The starting design is an 82-residue minibinder that lays its first two helices against a mostly helical surface of the bacterial protein GrpE.

Target sequence: MSNEEIDNTEVEDLEPEVEITEDPTALLEDARNKADEHWNELLRAKAEMENLRRRQARDLENAHKHALDKFVAELLPIYDSMEFGMNAATGEEASLETVRDGLEMTMKMFLSSISKFGLEQVNPENEAFDPELHQAMAMQEVEGVEPNQVITVAQKGYQFNGRLLRPAMVVVSQ

Starting design: SRRRRVRTGRRLIRAARELFRRLARRVRRLGRISSALRRYYIYLAEALFNILRDLADQLGPEVEEEFEELEEAFEELMDALS

The two are predicted to dock like this:
């Protein structure tokens, strides 16, 4: 039973009317060729994956730089308006009203510009206290005010794209 | 969220409209102002308006009515400054 059948038995024939049996040396060569083909396909796929990863990393870096460039450019008019305001405040034609007008416009420019990037101010005047967005500095009893209401906003809070950067610091009724 | 951003945008647009109308009334009451102050107010009003136009474009038709009212107030201020 011996060693001769076992030595060449890499293919099992189970059918009684047997087709022409292929040469064992030819079957081994075919298997090796297929293995080489699969190996080369693996190497090509790996190279394609590396090229895709490089492109994705470059695209992500470029998108990040582009977003940052746009944000920084939005700051330039705000700085210019503050510089104009400083010059106006020290000029002989300055008045408190003209300086105040300029400051108010500049503050609105700032809030409007940051809103374009998804930054939102948390300023909960006369709203219910929300521990997710607010931090209580003090509690105070106020006649005619229901408990747990924001009476005063001592420092405004900010969210960026739904993530809290800092809470609003508030005084809460009790 | 998009609803919160639209609400914030409306508030900013309305606040600027009120500011422009208040400034226009003050400038008209004063009569003539110095050319330096005139240039300063023109620069600020145009800068703020351009920022809010970009914001309104980003937010879409839900703020179109508020922006049109802002545009009217901007033109009133620019007329007062002319």
């Amino acid at each position: 039973m011996s060693n001769e059948e076992i030595d060449n038995t890499e293919v099992e024939d189970l059918e009684p009317e047997v087709e022409i049996t292929e040469d064992p040396t030819a079957l081994l060569e075919d298997a090796r060729n297929k293995a080489d083909e699969h190996w080369n396909e693996l190497l090509r796929a790996k190279a394609e994956m590396e090229n895709l990863r490089r492109r994705q990393a470059r695209d992500l870096e470029n998108a990040h730089k582009h977003a940052l460039d746009k944000f920084v450019a939005e700051l330039l008019p705000i700085y210019d308006s503050m510089e104009f305001g400083m010059n106006a405040a020290t000029g002989e034609e300055a008045s408190l009203e003209t300086v105040r007008d300029g400051l108010e416009m500049t503050m609105k420019m700032f809030l409007s510009s940051i809103s374009k990037f998804g930054l939102e101010q948390v300023n909960p005047e006369n709203e219910a206290f929300d521990p997710e967005l607010h931090q209580a500095m003090a509690m105070q009893e106020v006649e005619g005010v229901e408990p747990n209401q924001v009476i005063t906003v001592a420092q405004k809070g900010y969210q960026f794209n739904g993530r809290l950067l800092r809470p609003a610091m508030v005084v809460v009724s009790q | 969220s998009r609803r919160r951003r639209v609400r914030t945008g409306r508030r900013l647009i309305r606040a600027a409209r009120e500011l422009f109308r208040r400034l226009a009334r003050r400038v008209r009451r004063l009569g003539r102002i110095s050319s330096a102050l005139r240039r300063y107010y023109i620069y600020l009003a145009e800068a703020l308006f351009n920022i809010l136009r970009d914001l309104a474009d980003q937010l879409g038709p839900e703020v179109e009515e508020e922006f049109e009212e802002l545009e009217e107030a901007f033109e009133e201020l620019m007329d007062a400054l002319s």

Binder helix 2 runs along target residues F84, M105 and M109 toward K116. Helix 1 lies beside it, its arginines pairing with the target's D101 and E104. Every structure and binding verdict here comes from computation, not experiment. Each mutant is made from, and compared with, the best design so far, called the template.

What happens with I51→R, in helix 2?

Result: The mutant is predicted to bind worse, so I51 stays. Isoleucine rests against target M109, S112 and S113. Arginine keeps M109, reaches P77, forms a salt bridge with E74 and hydrogen-bonds to S113. These apparent gains do not explain the decline, though confining a long, charged side chain may cost more than they repay.

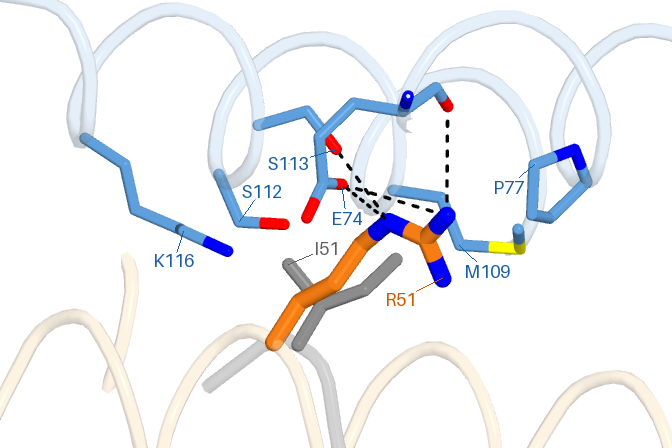
I51→R near target E74, M109 and S113, with the old side chain gray, the new one orange and target residues blue. Dashes in these pictures mark polar contacts in a single prediction; the text goes by what most predictions agree on, which may be fewer bonds.

How does Y40→Q, earlier in the same helix, fare?

Result: This swap is expected to hurt badly and is dropped. Tyrosine lies across target F84, G85, A88 and G102, whereas the mutant cannot be placed reliably on the target. Glycines and alanine leave room on a helix surface, and glutamine probably fills it less well than a broad ring.

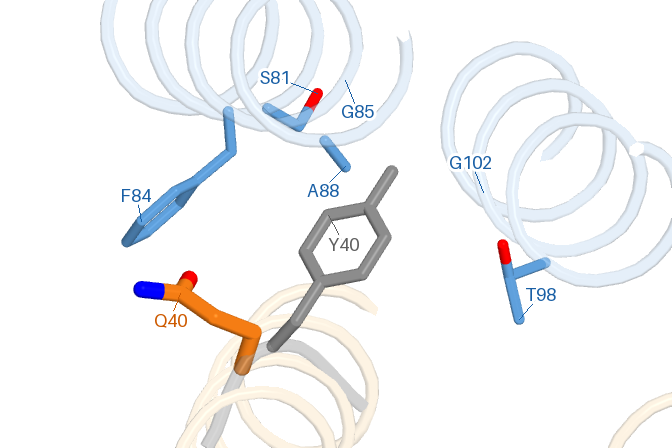
Y40→Q, overlaid on the template's pose, near target F84, G85, A88 and G102.

What if L37→P and Y41→F are made together in helix 2?

Result: Predicted binding is far worse, and neither swap is kept. In the template, L37 touches target T98, while Y41 hydrogen-bonds to target D101 and leans on M105. No trustworthy arrangement emerges for the mutant. Proline may disturb the helix, and phenylalanine lacks tyrosine's hydroxyl, but the two effects cannot be separated here.

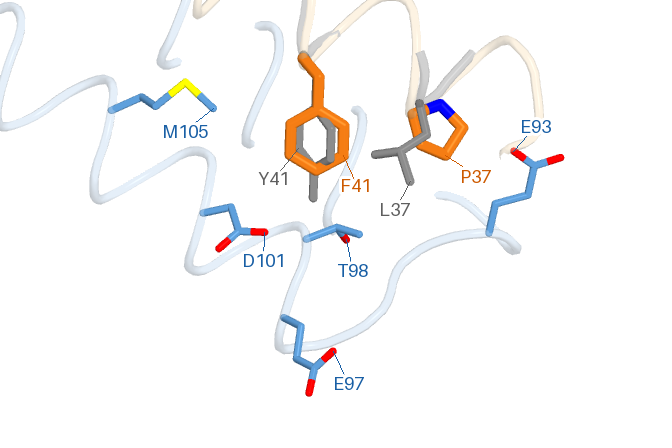
L37→P and Y41→F, superimposed on the template's pose, near target T98, D101 and M105.

What does L23→V do in helix 1?

Result: It is expected to help, and the mutant becomes the template. Valine meets target D101 and M105 just as leucine does, while binder Y41 gains a hydrogen bond to the backbone of target T98. The shorter side chain may let its neighbours settle differently, though its own contacts offer no explanation.

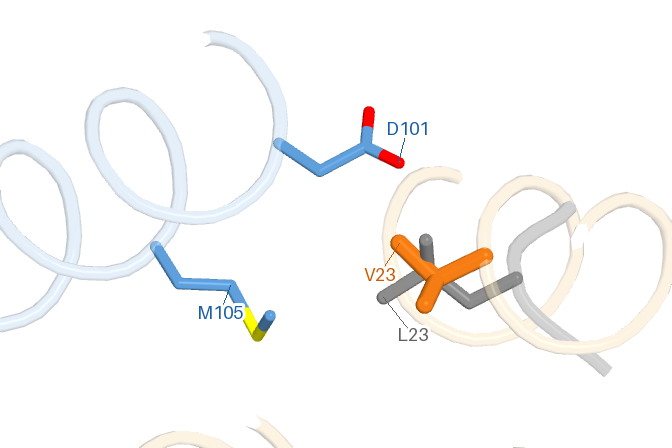
L23→V beside target D101 and M105.

How about Y40→W?

Result: This mutant is predicted to bind better and takes over as the template. Tryptophan retains tyrosine's contacts with target F84, G85, A88 and G102, extends to V99 and hydrogen-bonds to S81. Its larger ring system plausibly covers the hollow more fully. Contacts also shift elsewhere, with binder F20 meeting target M105 and binder L19 leaving target K108.

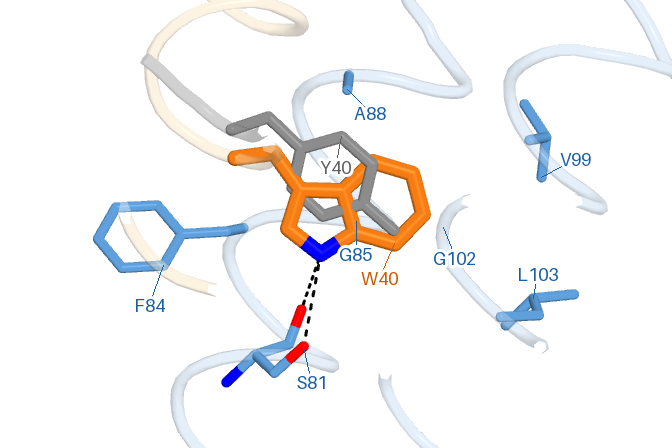
Y40→W among target S81, F84, G85, A88, V99 and G102.

What comes of pairing A36→Y with L44→Y in helix 2?

Result: The pair is expected to hurt greatly, so the template stands. Binder position 36 moves from target A88 to F84 and N87. At 44, leucine sits against target G102, M105 and T106, while tyrosine touches S81, M105 and M109 and hydrogen-bonds to the backbone of S81 and G85. Binder Y41 loses its packing against target T98 and M105. The added bulk may crowd the interface, although either swap could be responsible.

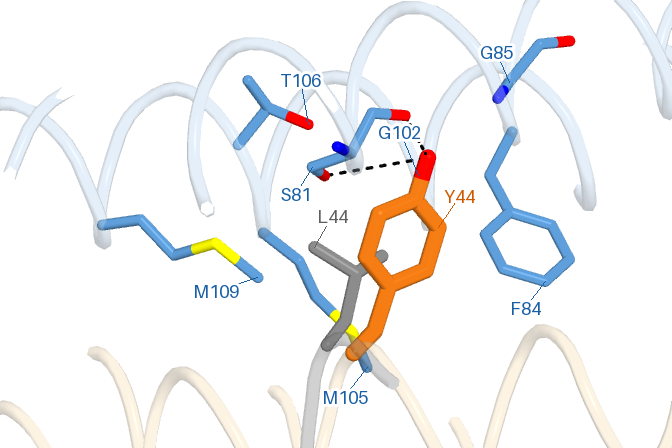
L44→Y near target S81, G85, M105 and M109.

What is the effect of Y41→A alone?

Result: The mutant is predicted to bind far worse, and Y41 is retained. The template's tyrosine lies against target T98 and M105 and hydrogen-bonds to the T98 backbone. With alanine, the model finds no dependable binding position. That suggests an anchoring role, without revealing whether the ring or its hydroxyl matters more.

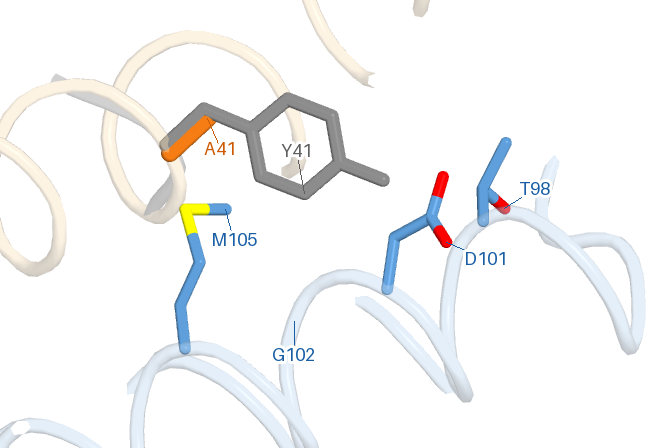
Y41→A, placed on the template's pose, near target T98, D101, G102 and M105.

And L37→S, near the start of helix 2?

Result: Predicted binding is about the same, and leucine remains. Leucine sits against target T98, whereas serine only grazes T98 and A88. This hydrophobic contact therefore seems dispensable, so its loss alone is unlikely to explain the earlier mutant containing proline.

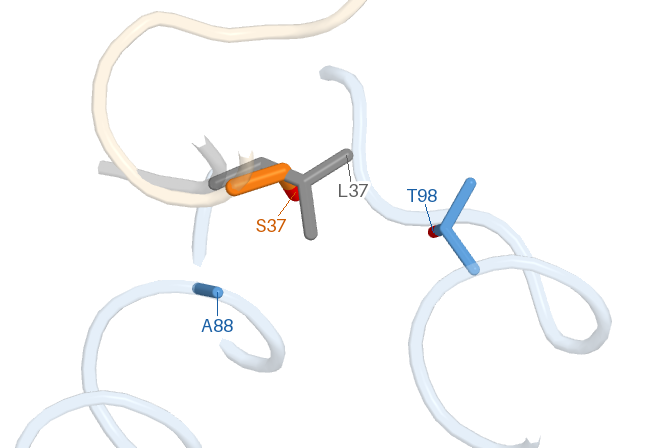
L37→S beside target A88 and T98.

What follows from L55→F, toward the other end of that helix?

Result: The swap is expected to make little difference and is not carried forward. Both side chains contact target S115 and K116. Binder R5 gains a hydrogen bond to the target's S115 backbone, while binder Q58 loses its packing with K116. The ring appears to add nothing that leucine lacks.

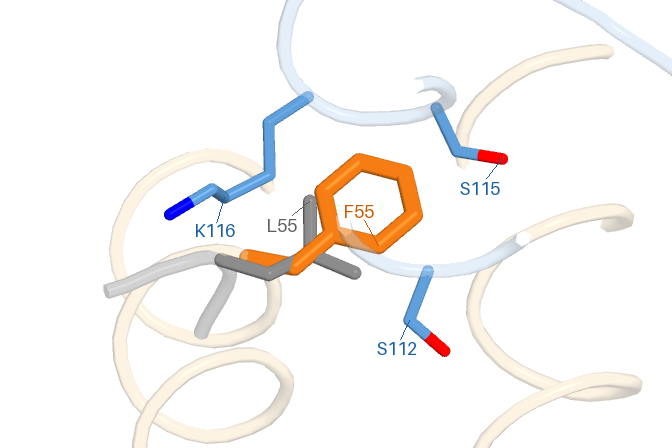
L55→F near target S112, S115 and K116.

How do A15→E in helix 1 and L44→A in helix 2 fare together?

Result: They are expected to help, and both enter the template. Alanine 15 scarcely reaches target K108, but glutamate forms a salt bridge with it. At 44, alanine keeps target M105 and gives up G102 and T106, while binder W40 now packs against target S81 and binder R39 against F84. Charge pairing, a closer fit of helix 2, or both could account for the gain, since neither swap is tested alone.

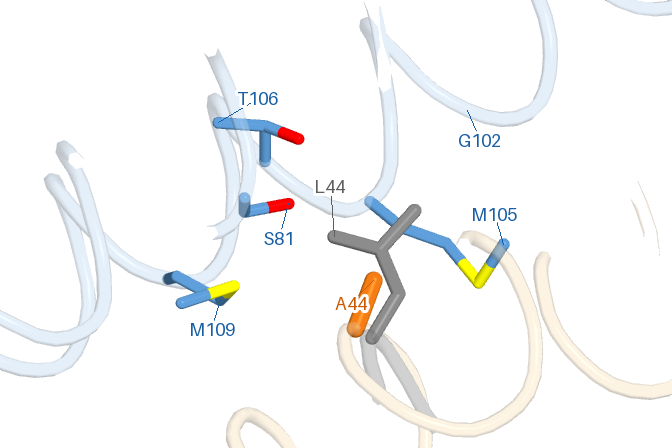
L44→A near target S81, G102, M105 and T106.

Where does L12→F, in helix 1, leave the design?

Result: Modelled binding holds roughly level, and the template keeps L12. Phenylalanine preserves leucine's contact with target L111 and adds S112. However, binder R4 loses packing with target E120, and binder R5 and L55 lose contacts with target S115, so gains and losses may cancel.

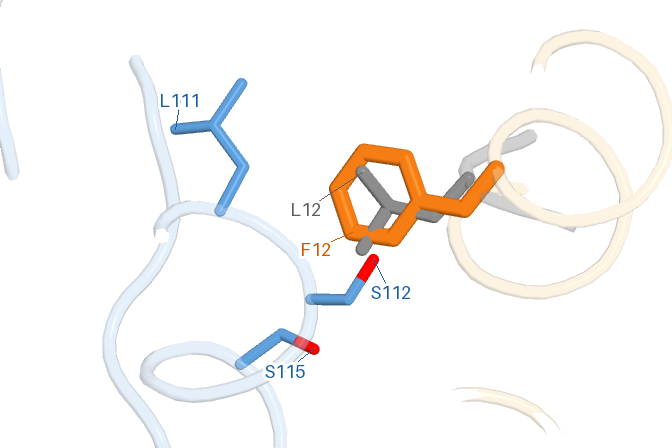
L12→F beside target L111, S112 and S115.

What about R4→N, near the binder's N-terminus?

Result: No real change in binding is predicted, and R4 stays. Arginine packs against target E120 and forms a salt bridge with it, while asparagine hardly reaches it. A charge pair at the rim of an interface competes with water, which may be why this one counts for little.

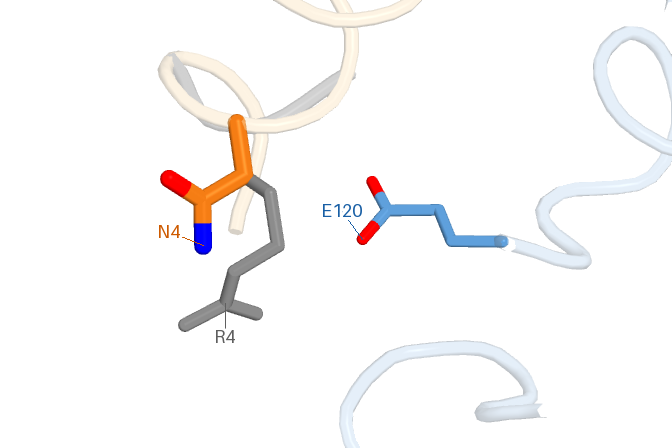
R4→N beside target E120.

How does the design respond to I51→H?

Result: The mutant is predicted to bind about as well as the template, which is unchanged. Histidine gives up isoleucine's contact with target M109 but stays against S112 and S113 and hydrogen-bonds to them. Those bonds may offset the lost hydrophobic packing. Polarity alone thus seems an unlikely reason for arginine's poorer showing, leaving length or charge as candidates.

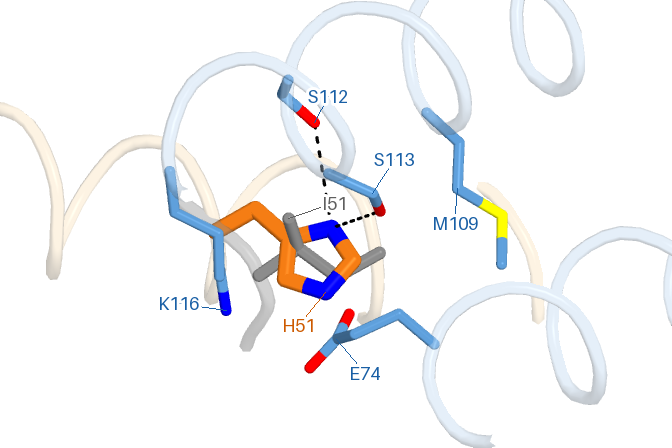
I51→H near target M109, S112 and S113.

What if W40→Y restores the original residue in the present template?

Result: The swap is expected to be roughly neutral, and W40 is kept. Tyrosine still covers target F84, G85, A88 and G102. It loses S81 and V99 but hydrogen-bonds to the backbone of G102 and L103. Tryptophan's earlier advantage does not reappear, perhaps because alanine at binder position 44, a helical turn away, now lets tyrosine sit differently.

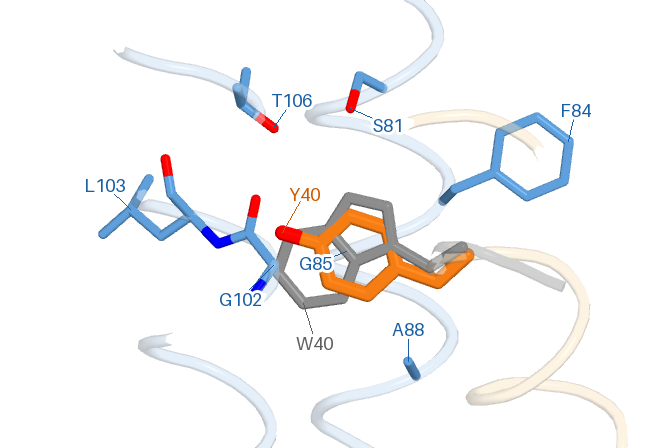
W40→Y among target S81, F84, G85, A88, G102 and L103.

What happens when F20→W in helix 1 accompanies W40→T?

Result: This mutant is predicted to bind worse and is set aside. Phenylalanine 20 rests on target M105, which tryptophan only brushes. Threonine 40 touches target F84 and hydrogen-bonds to its backbone, but leaves the rest of the hollow uncovered. Losing the ring at 40 would fit the glutamine result, although the swap at 20 may also contribute.

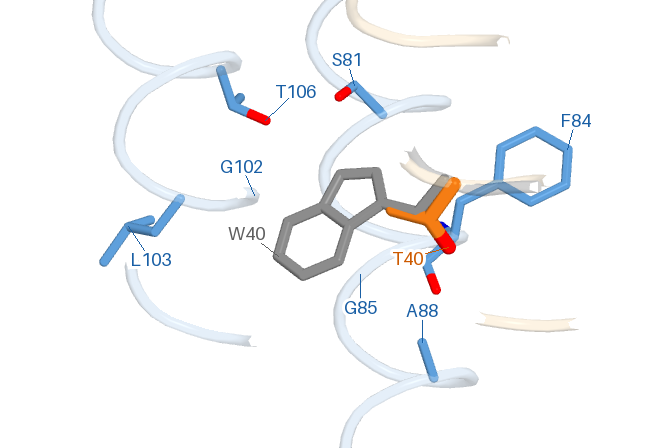
W40→T near target S81, F84, G85, A88 and G102.

The best design overall carries A15→E, L23→V, Y40→W and L44→A. It is predicted to bind far better than the start, and its interface is modelled with confidence.

Final design: SRRRRVRTGRRLIREARELFRRVARRVRRLGRISSALRRWYIYAAEALFNILRDLADQLGPEVEEEFEELEEAFEELMDALS

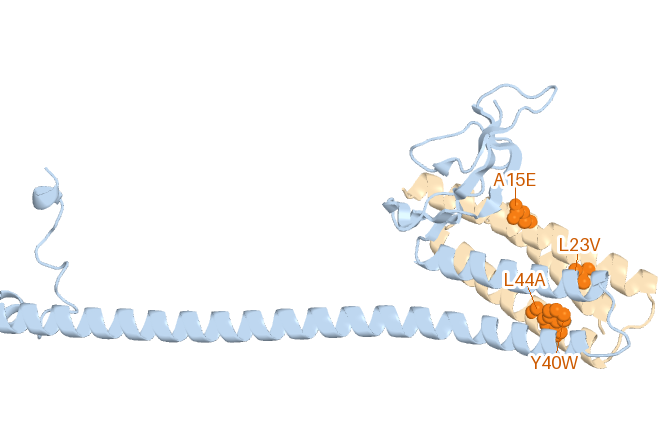
The whole final complex, with the target pale blue, the binder pale orange and side chains that differ from the start as orange spheres.

Against this face of GrpE, the predictions favor aromatic anchors in binder helix 2. Position 40 suits tryptophan or tyrosine, spread over the hollow around target G85, A88 and G102, and position 41 suits tyrosine, set against target T98 and M105. Around them, the predictions favor valine at 23 and the combination of a small alanine at 44 with a glutamate at 15 facing target K108.

Binder position 51 accepts isoleucine or histidine, and positions 4, 12, 37 and 55 tolerate the single swaps tried. The changes to avoid, because they are expected to hurt, are removing the ring at 40 or 41, placing arginine at 51, putting tyrosines at both 36 and 44, and combining proline at 37 with phenylalanine at 41.